Scientist: The surface this binder covers is a mostly helical face of an acyl carrier protein from Acidobacteriota, where hydrophobic side chains lie among acidic ones. The binder is a 90-residue minibinder.

The target sequence is: MTAEAVLAGIAEVAREHLDWQGPIRREMLLVEDLELDSLRLFTLAAELENHFRIHLYEDEEGELSTVGDLVDLIRSKLGRA

The starting binder is: SAMLEMLKFLRKAASKSPDSREEADELVDELTRKYINGEMSAKEIMEKLKSFVKNNPDFREALRKMLEDEEETKHLSKLTKRALRGLANA

Modelled complex:
């Protein structure tokens, strides 16, 4: 699945489940730019698991700071399936 | 899933909640079933959990105490631990 397709999926989930109507770009910071506290970030992750049919709760992955980091993590999980 | 990991942890907190044990068990069972069946979103579940923690201080305290215990938390993802800490402070 391409990075562009994954980004589009993130945008769809953020719009529907977080009421985020703004832009979604790889360089955006998850906390600062998307205004995600720990609970909203968890909500996003849970809905992304359902959207892509993957597991995001494993702790061995790298730090997630940007939307791009999230895209890369999702692509990694999709590739392992 | 991340949500099922969280709900499993909260069921254990319910067992340690002397005044709200039965109500907490019933809530966690309902939320788990509805999540698995697609009847409730993660957003809706988080709102119900936030409300329950706010209204049930014995459950909040049981949750906080479990979160301070390394043996209870060592297998949880960072994502889930941060969310549970956020919930305990809701």
């Amino acid at each position: 699945m391409t990075a562009e397709a994954v980004l589009a999926g993130i945008a769809e989930v953020a719009r529907e489940h977080l009421d985020w109507q703004g832009p979604i770009r790889r360089e955006m910071l998850l906390v600062e730019d998307l205004e995600l506290d720990s609970l909203r970030l968890f909500t996003l992750a849970a809905e992304l698991e359902n959207h892509f049919r993957i597991h995001l709760y494993e702790d061995e992955e790298g730090e997630l700071s940007t939307v791009g980091d999230l895209v890369d993590l999702i692509r990694s999980k999709l590739g392992r399936a | 899933s991340a949500m099922l990991e969280m709900l499993k942890f909260l069921r254990k907190a319910a067992s340690k909640s002397p005044d709200s044990r039965e109500e907490a068990d019933e809530l966690v069972d309902e939320l788990t079933r509805k999540y698995i069946n697609g009847e409730m979103s993660a957003k809706e579940i988080m709102e119900k959990l936030k409300s329950f923690v706010k209204n049930n201080p014995d459950f909040r305290e049981a949750l906080r105490k479990m979160l301070e215990d390394e043996e209870e938390t060592k297998h949880l993802s960072k994502l889930t631990k941060r969310a549970l800490r956020g919930l305990a402070n809701a």

How do the two meet?

Colleague: The structures and binding outcomes here all come from a predictive model, and none is measured. The target's F42 is surrounded by the binder's A2, M3, M6, M46, L79 and A83, while the target's L39 meets the binder's M46 and K50. Among the polar contacts, the binder's Y35 hydrogen bonds to the target's N50, and the binder's K43 forms a salt bridge with the target's D19.

Scientist: The first trial makes R85K in the binder's helix 6. What happens?

Colleague: Predicted binding is about the same. Neither arginine nor lysine keeps a steady contact with the target, and the positive charge is preserved. The starting binder remains the best design so far.

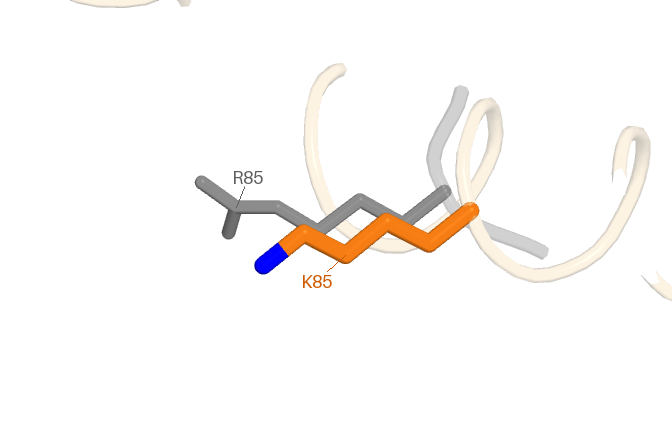
R85K is shown with the old side chain in gray and the new one in orange, and no target residue, blue in these close-ups, is near enough to draw. Only one of the repeated predictions is pictured each time, with dashes for its possible hydrogen bonds; the description keeps to bonds found in a majority of the models.

Scientist: What about M66A, in helix 4?

Colleague: It is computed to be neutral, and it is not kept. Alanine removes most of a long hydrophobic side chain, but neither residue has a lasting contact with the target, so the interface probably has little to lose here.

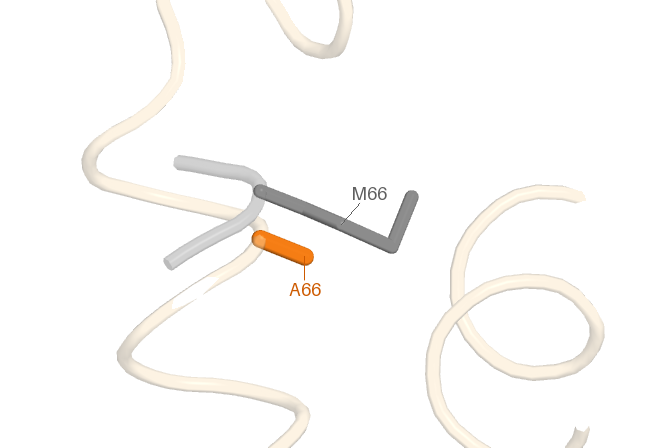
M66A is shown, with no target residue close enough to be drawn.

Scientist: How does L79V, in helix 6, fare?

Colleague: By the model, it is about as likely to bind as the best design so far. Leucine lies against the target's L41, F42 and A45. The shorter valine still reaches L41 and F42 but gives up A45, which suggests that this particular contact is dispensable. Leucine stays.

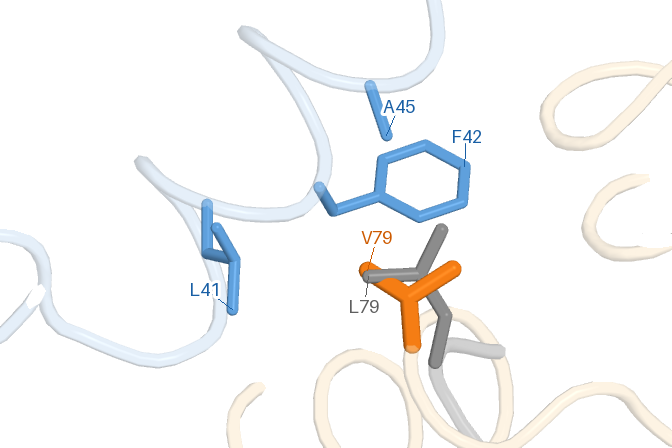
L79V is shown with the target's L41, F42 and A45.

Scientist: And M6V, in helix 1?

Colleague: That edit is predicted to impair binding, so it is dropped. Valine touches the target's F42, as methionine does, but elsewhere the binder's K50 loses its contact with the target's L39. Valine is shorter, branches next to the backbone and is less suited to a helix, so it may subtly change how the binder sits.

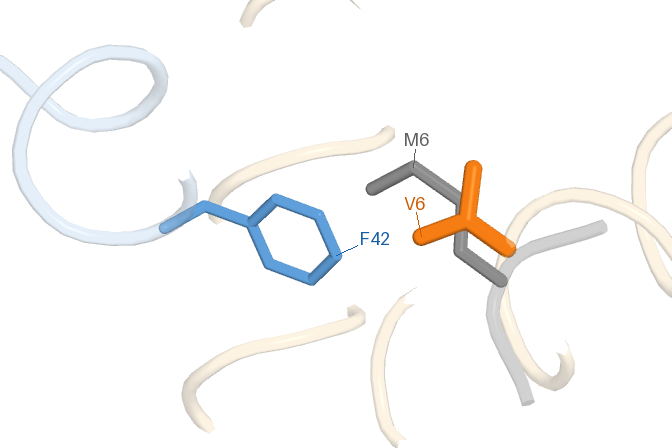
M6V is shown with the target's F42.

Scientist: What does K43R do in helix 3?

Colleague: It is predicted to improve binding, and it is carried forward in the best design so far. Lysine rests against the target's H17 and forms a salt bridge with D19. Arginine keeps the salt bridge, though it has no steady contact with H17 in this structure. Its flat guanidinium group may pair better with the aspartate's carboxylate, but the contacts alone do not explain the gain.

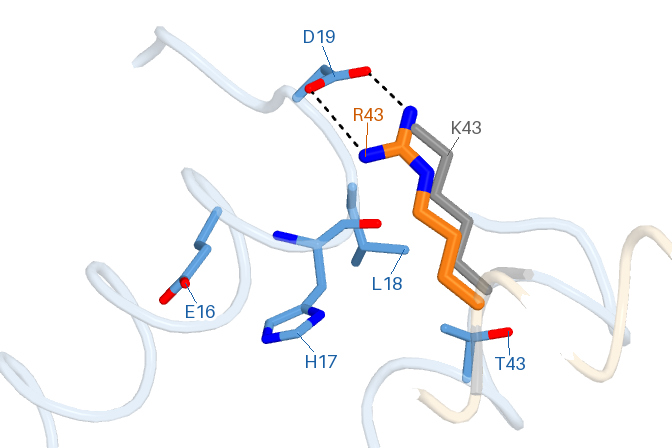
K43R is shown with the target's E16, H17, L18, D19 and T43.

Scientist: With R43 in place, what comes of S77T, in a binder loop?

Colleague: Expected affinity hardly changes. Serine and threonine both sit against the target's Y57, and the added methyl group finds no new partner. The design keeps serine.

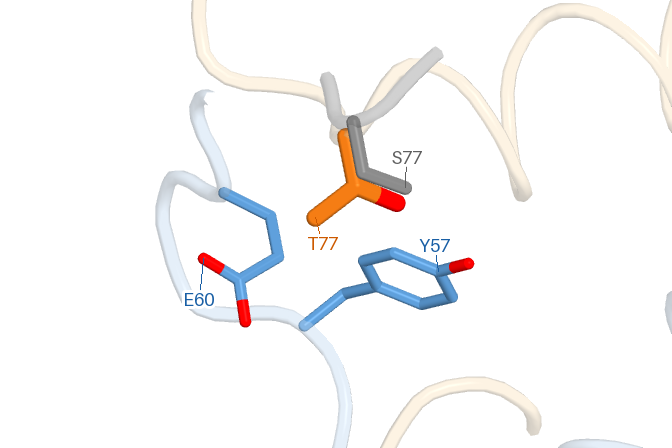
S77T is shown with the target's Y57 and E60.

Scientist: What about L87N, in helix 6?

Colleague: It is predicted to destabilize the complex greatly. In the best design so far, leucine nestles against the target's L39. Asparagine only grazes it, and the binder's L79 also loses contact with the target's F42. A polar amide is probably a poor partner for this hydrophobic spot, because the L39 side chain offers no hydrogen bonds to replace those with water. Leucine is retained.

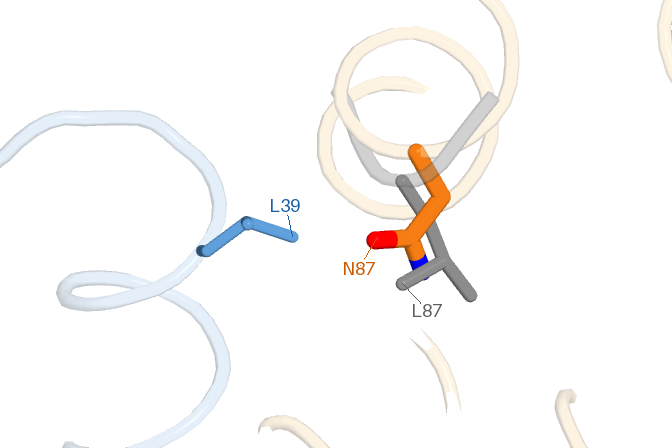
L87N is shown with the target's L39.

Scientist: The next trial returns to helix 1 with M6L. How does it compare?

Colleague: Computed binding is essentially unchanged, and methionine stays. Leucine keeps the contact with the target's F42, and the binder's A42 gains one with the target's T43. Since valine is computed to be unfavorable here, being hydrophobic seems insufficient. Leucine's longer reach or better fit in a helix may make the difference.

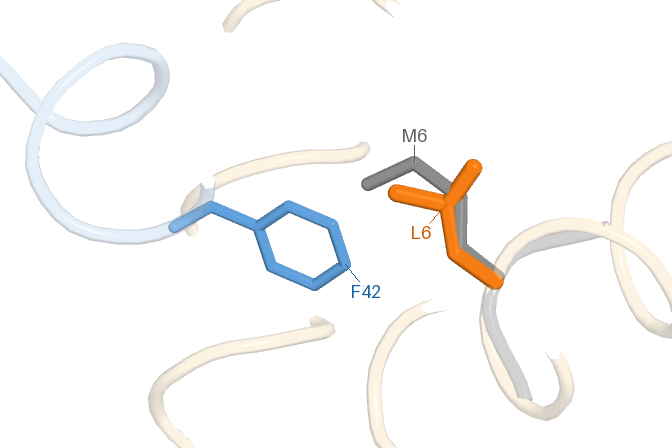
M6L is shown with the target's F42.

Scientist: And M3I, in the same helix?

Colleague: This edit is expected to reduce affinity, and it is set aside. Methionine touches the target's F42, whereas isoleucine touches both F42 and A46, and the binder's E5 now meets the target's Y57. These added contacts do not explain the decline. Isoleucine branches next to the backbone, as valine does, so helix 1 may accommodate that shape poorly.

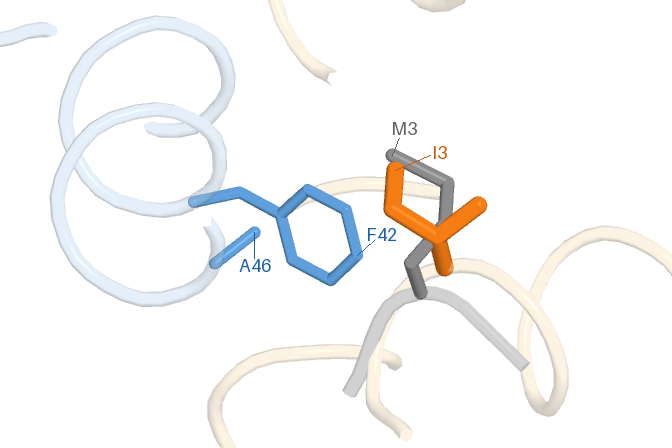
M3I is shown with the target's F42 and A46.

Scientist: What happens with R82K, in helix 6?

Colleague: It is predicted to leave binding much as it is. Both residues make a backbone hydrogen bond with the target's S38, so that link appears indifferent to which basic side chain is present. Arginine remains.

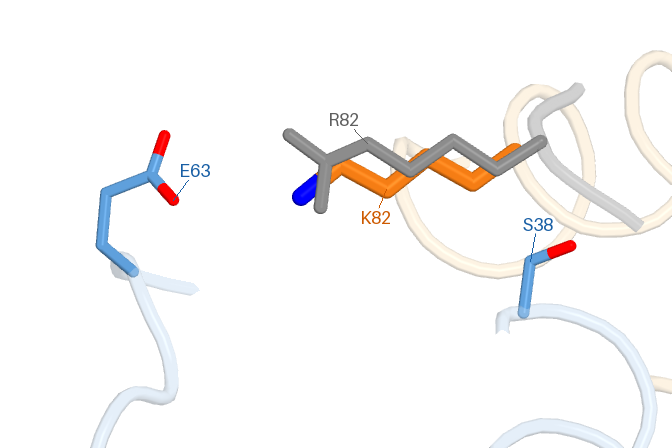
R82K is shown with the target's S38 and E63.

Scientist: How about A42G, in helix 3?

Colleague: The result is far less likely to bind, by the model. Alanine presses against the target's E47 and makes a backbone hydrogen bond to it. Glycine keeps the hydrogen bond but loses the packing, and the binder's neighboring R43 loses its salt bridge with the target's D19. Removing the methyl group may both leave a gap and loosen the start of the helix that positions R43. Alanine stays.

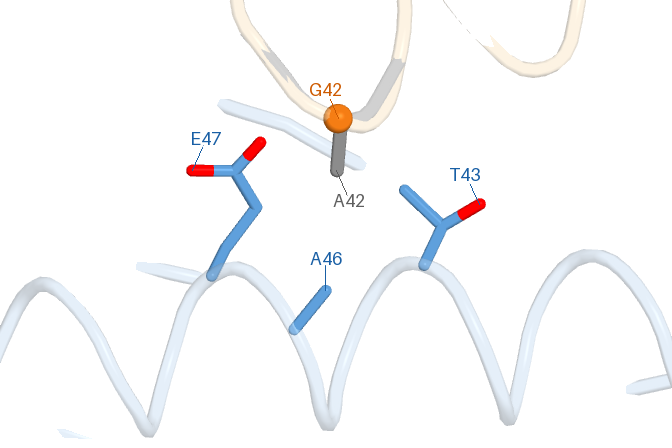
A42G is shown with the target's T43, A46 and E47.

Scientist: Farther along helix 3, what does N55S do?

Colleague: The complex is predicted to be about as stable as before. Neither asparagine nor serine steadily engages the target. A backbone hydrogen bond appears elsewhere, between the binder's S1 and the target's Y57, but it brings no clear benefit, and the edit is not kept.

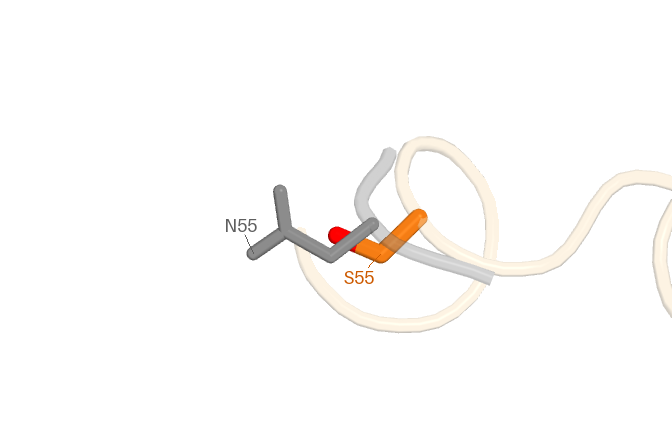
N55S is shown, with no target residue close enough to be drawn.

Scientist: What about S41P, in the loop leading into helix 3?

Colleague: It is computed to be neither favorable nor unfavorable. Proline, like serine, only brushes the target's H17 and E47. The binder's A42 gains a contact with the target's T43, and the binder's R82 gains a salt bridge with the target's E63, without changing the outcome. The loop seems to tolerate the more rigid residue, but serine is retained.

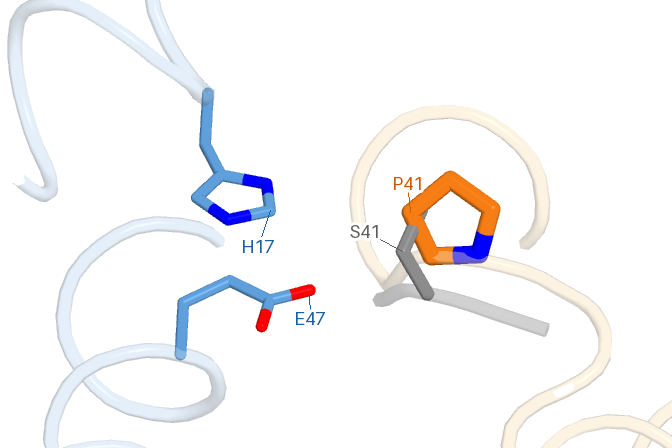
S41P is shown with the target's H17 and E47.

Scientist: And K78R, in helix 6?

Colleague: Affinity is expected to stay about level. Lysine has no steady partner on the target, and arginine makes only glancing contact with the target's E58, E61 and G62. Bringing a positive charge near an acidic stretch apparently adds little here, where no steady salt bridge forms. Lysine stays.

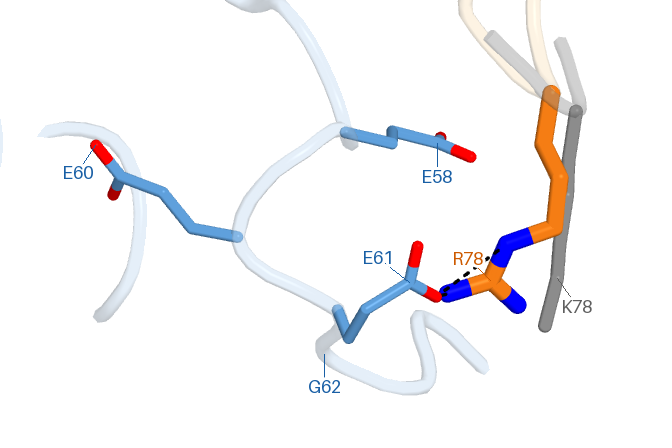
K78R is shown with the target's E58, E60, E61 and G62.

Scientist: What comes of A2I, in the loop at the binder's N-terminus?

Colleague: It is predicted to stabilize the complex, and it joins K43R in the best design so far. Alanine touches the target's F42 and makes a backbone hydrogen bond to E49. Isoleucine keeps both and also fits against the target's A45, A46, E49 and Y57. The binder's L79 loses contact with the target's F42, but the larger side chain at position 2 probably more than compensates by covering surface that alanine cannot reach.

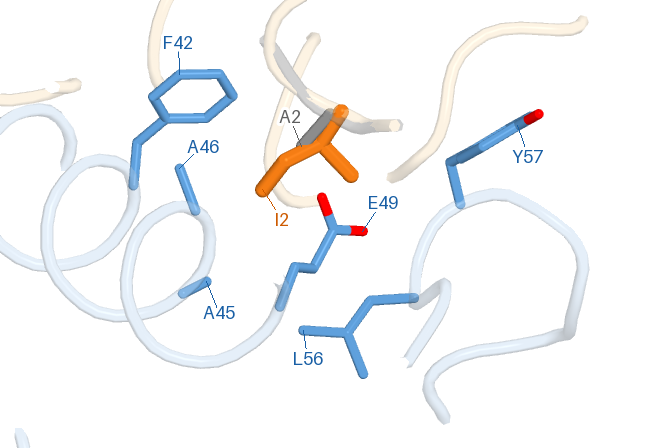
A2I is shown with the target's F42, A45, A46, E49, L56 and Y57.

Scientist: On that design, how does A83H fare in helix 6?

Colleague: It is computed to be strongly unfavorable, and it is discarded. Alanine sits against the target's F42, and histidine reaches L39 as well. However, the binder's R82 loses its backbone hydrogen bond with the target's S38, and the binder's L87 loses contact with L39. The bulky, polar ring probably crowds a tight spot and pushes its neighbors off the target.

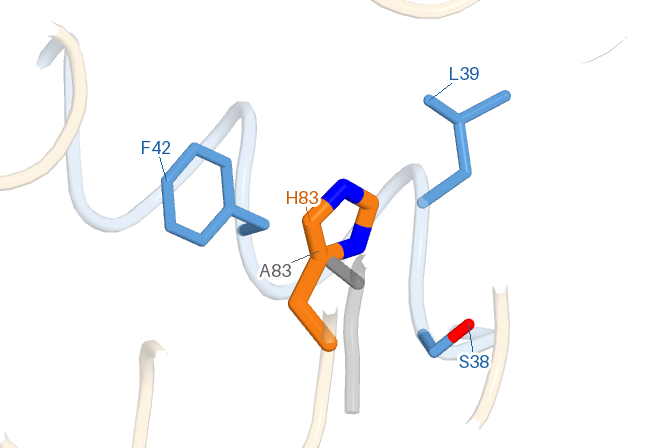
A83H is shown with the target's S38, L39 and F42.

Scientist: Which design is best overall?

Colleague: The one carrying K43R and A2I. It is far more likely to bind than the starting binder, by the model, and its interface is predicted with confidence. In this structure, R43 keeps the salt bridge with the target's D19, and it also lies against the target's H17 and hydrogen bonds to that residue's backbone.

Its sequence is: SIMLEMLKFLRKAASKSPDSREEADELVDELTRKYINGEMSAREIMEKLKSFVKNNPDFREALRKMLEDEEETKHLSKLTKRALRGLANA

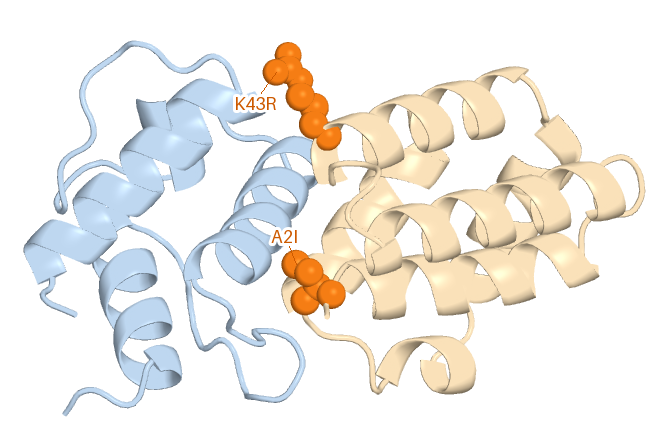
The whole final complex is shown with the target in pale blue, the binder in pale orange and the side chains changed by A2I and K43R as orange spheres.

Scientist: So what does this target want from a binder?

Colleague: The predictions favor a closely fitted hydrophobic cover over the target's F42 and L39. The binder's I2, M3, M6, M46 and A83 surround F42, while M46, K50 and L87 meet L39. Size and shape matter position by position: a larger hydrophobic side chain such as isoleucine at 2, methionine over isoleucine at 3, methionine or leucine at 6, a small alanine at 83 and a nonpolar leucine at 87.

Around that patch, they favor arginine at binder position 43, facing the target's D19, and alanine at 42, against the target's E47. The hydrogen bond from the binder's Y35 to the target's N50 persists, although no trial tests Y35, M46 or K50. The edits tried at binder positions 41, 55, 66, 77, 78, 79, 82 and 85 make little predicted difference.

The predictions argue most strongly against glycine at 42, a bulky residue like histidine at 83 and a polar one like asparagine at 87. They also disfavor the side chains branched next to the backbone that are tried at 3 and 6. An added contact does not by itself mean better predicted binding, so each edit is best judged together with what happens to the rest of the interface.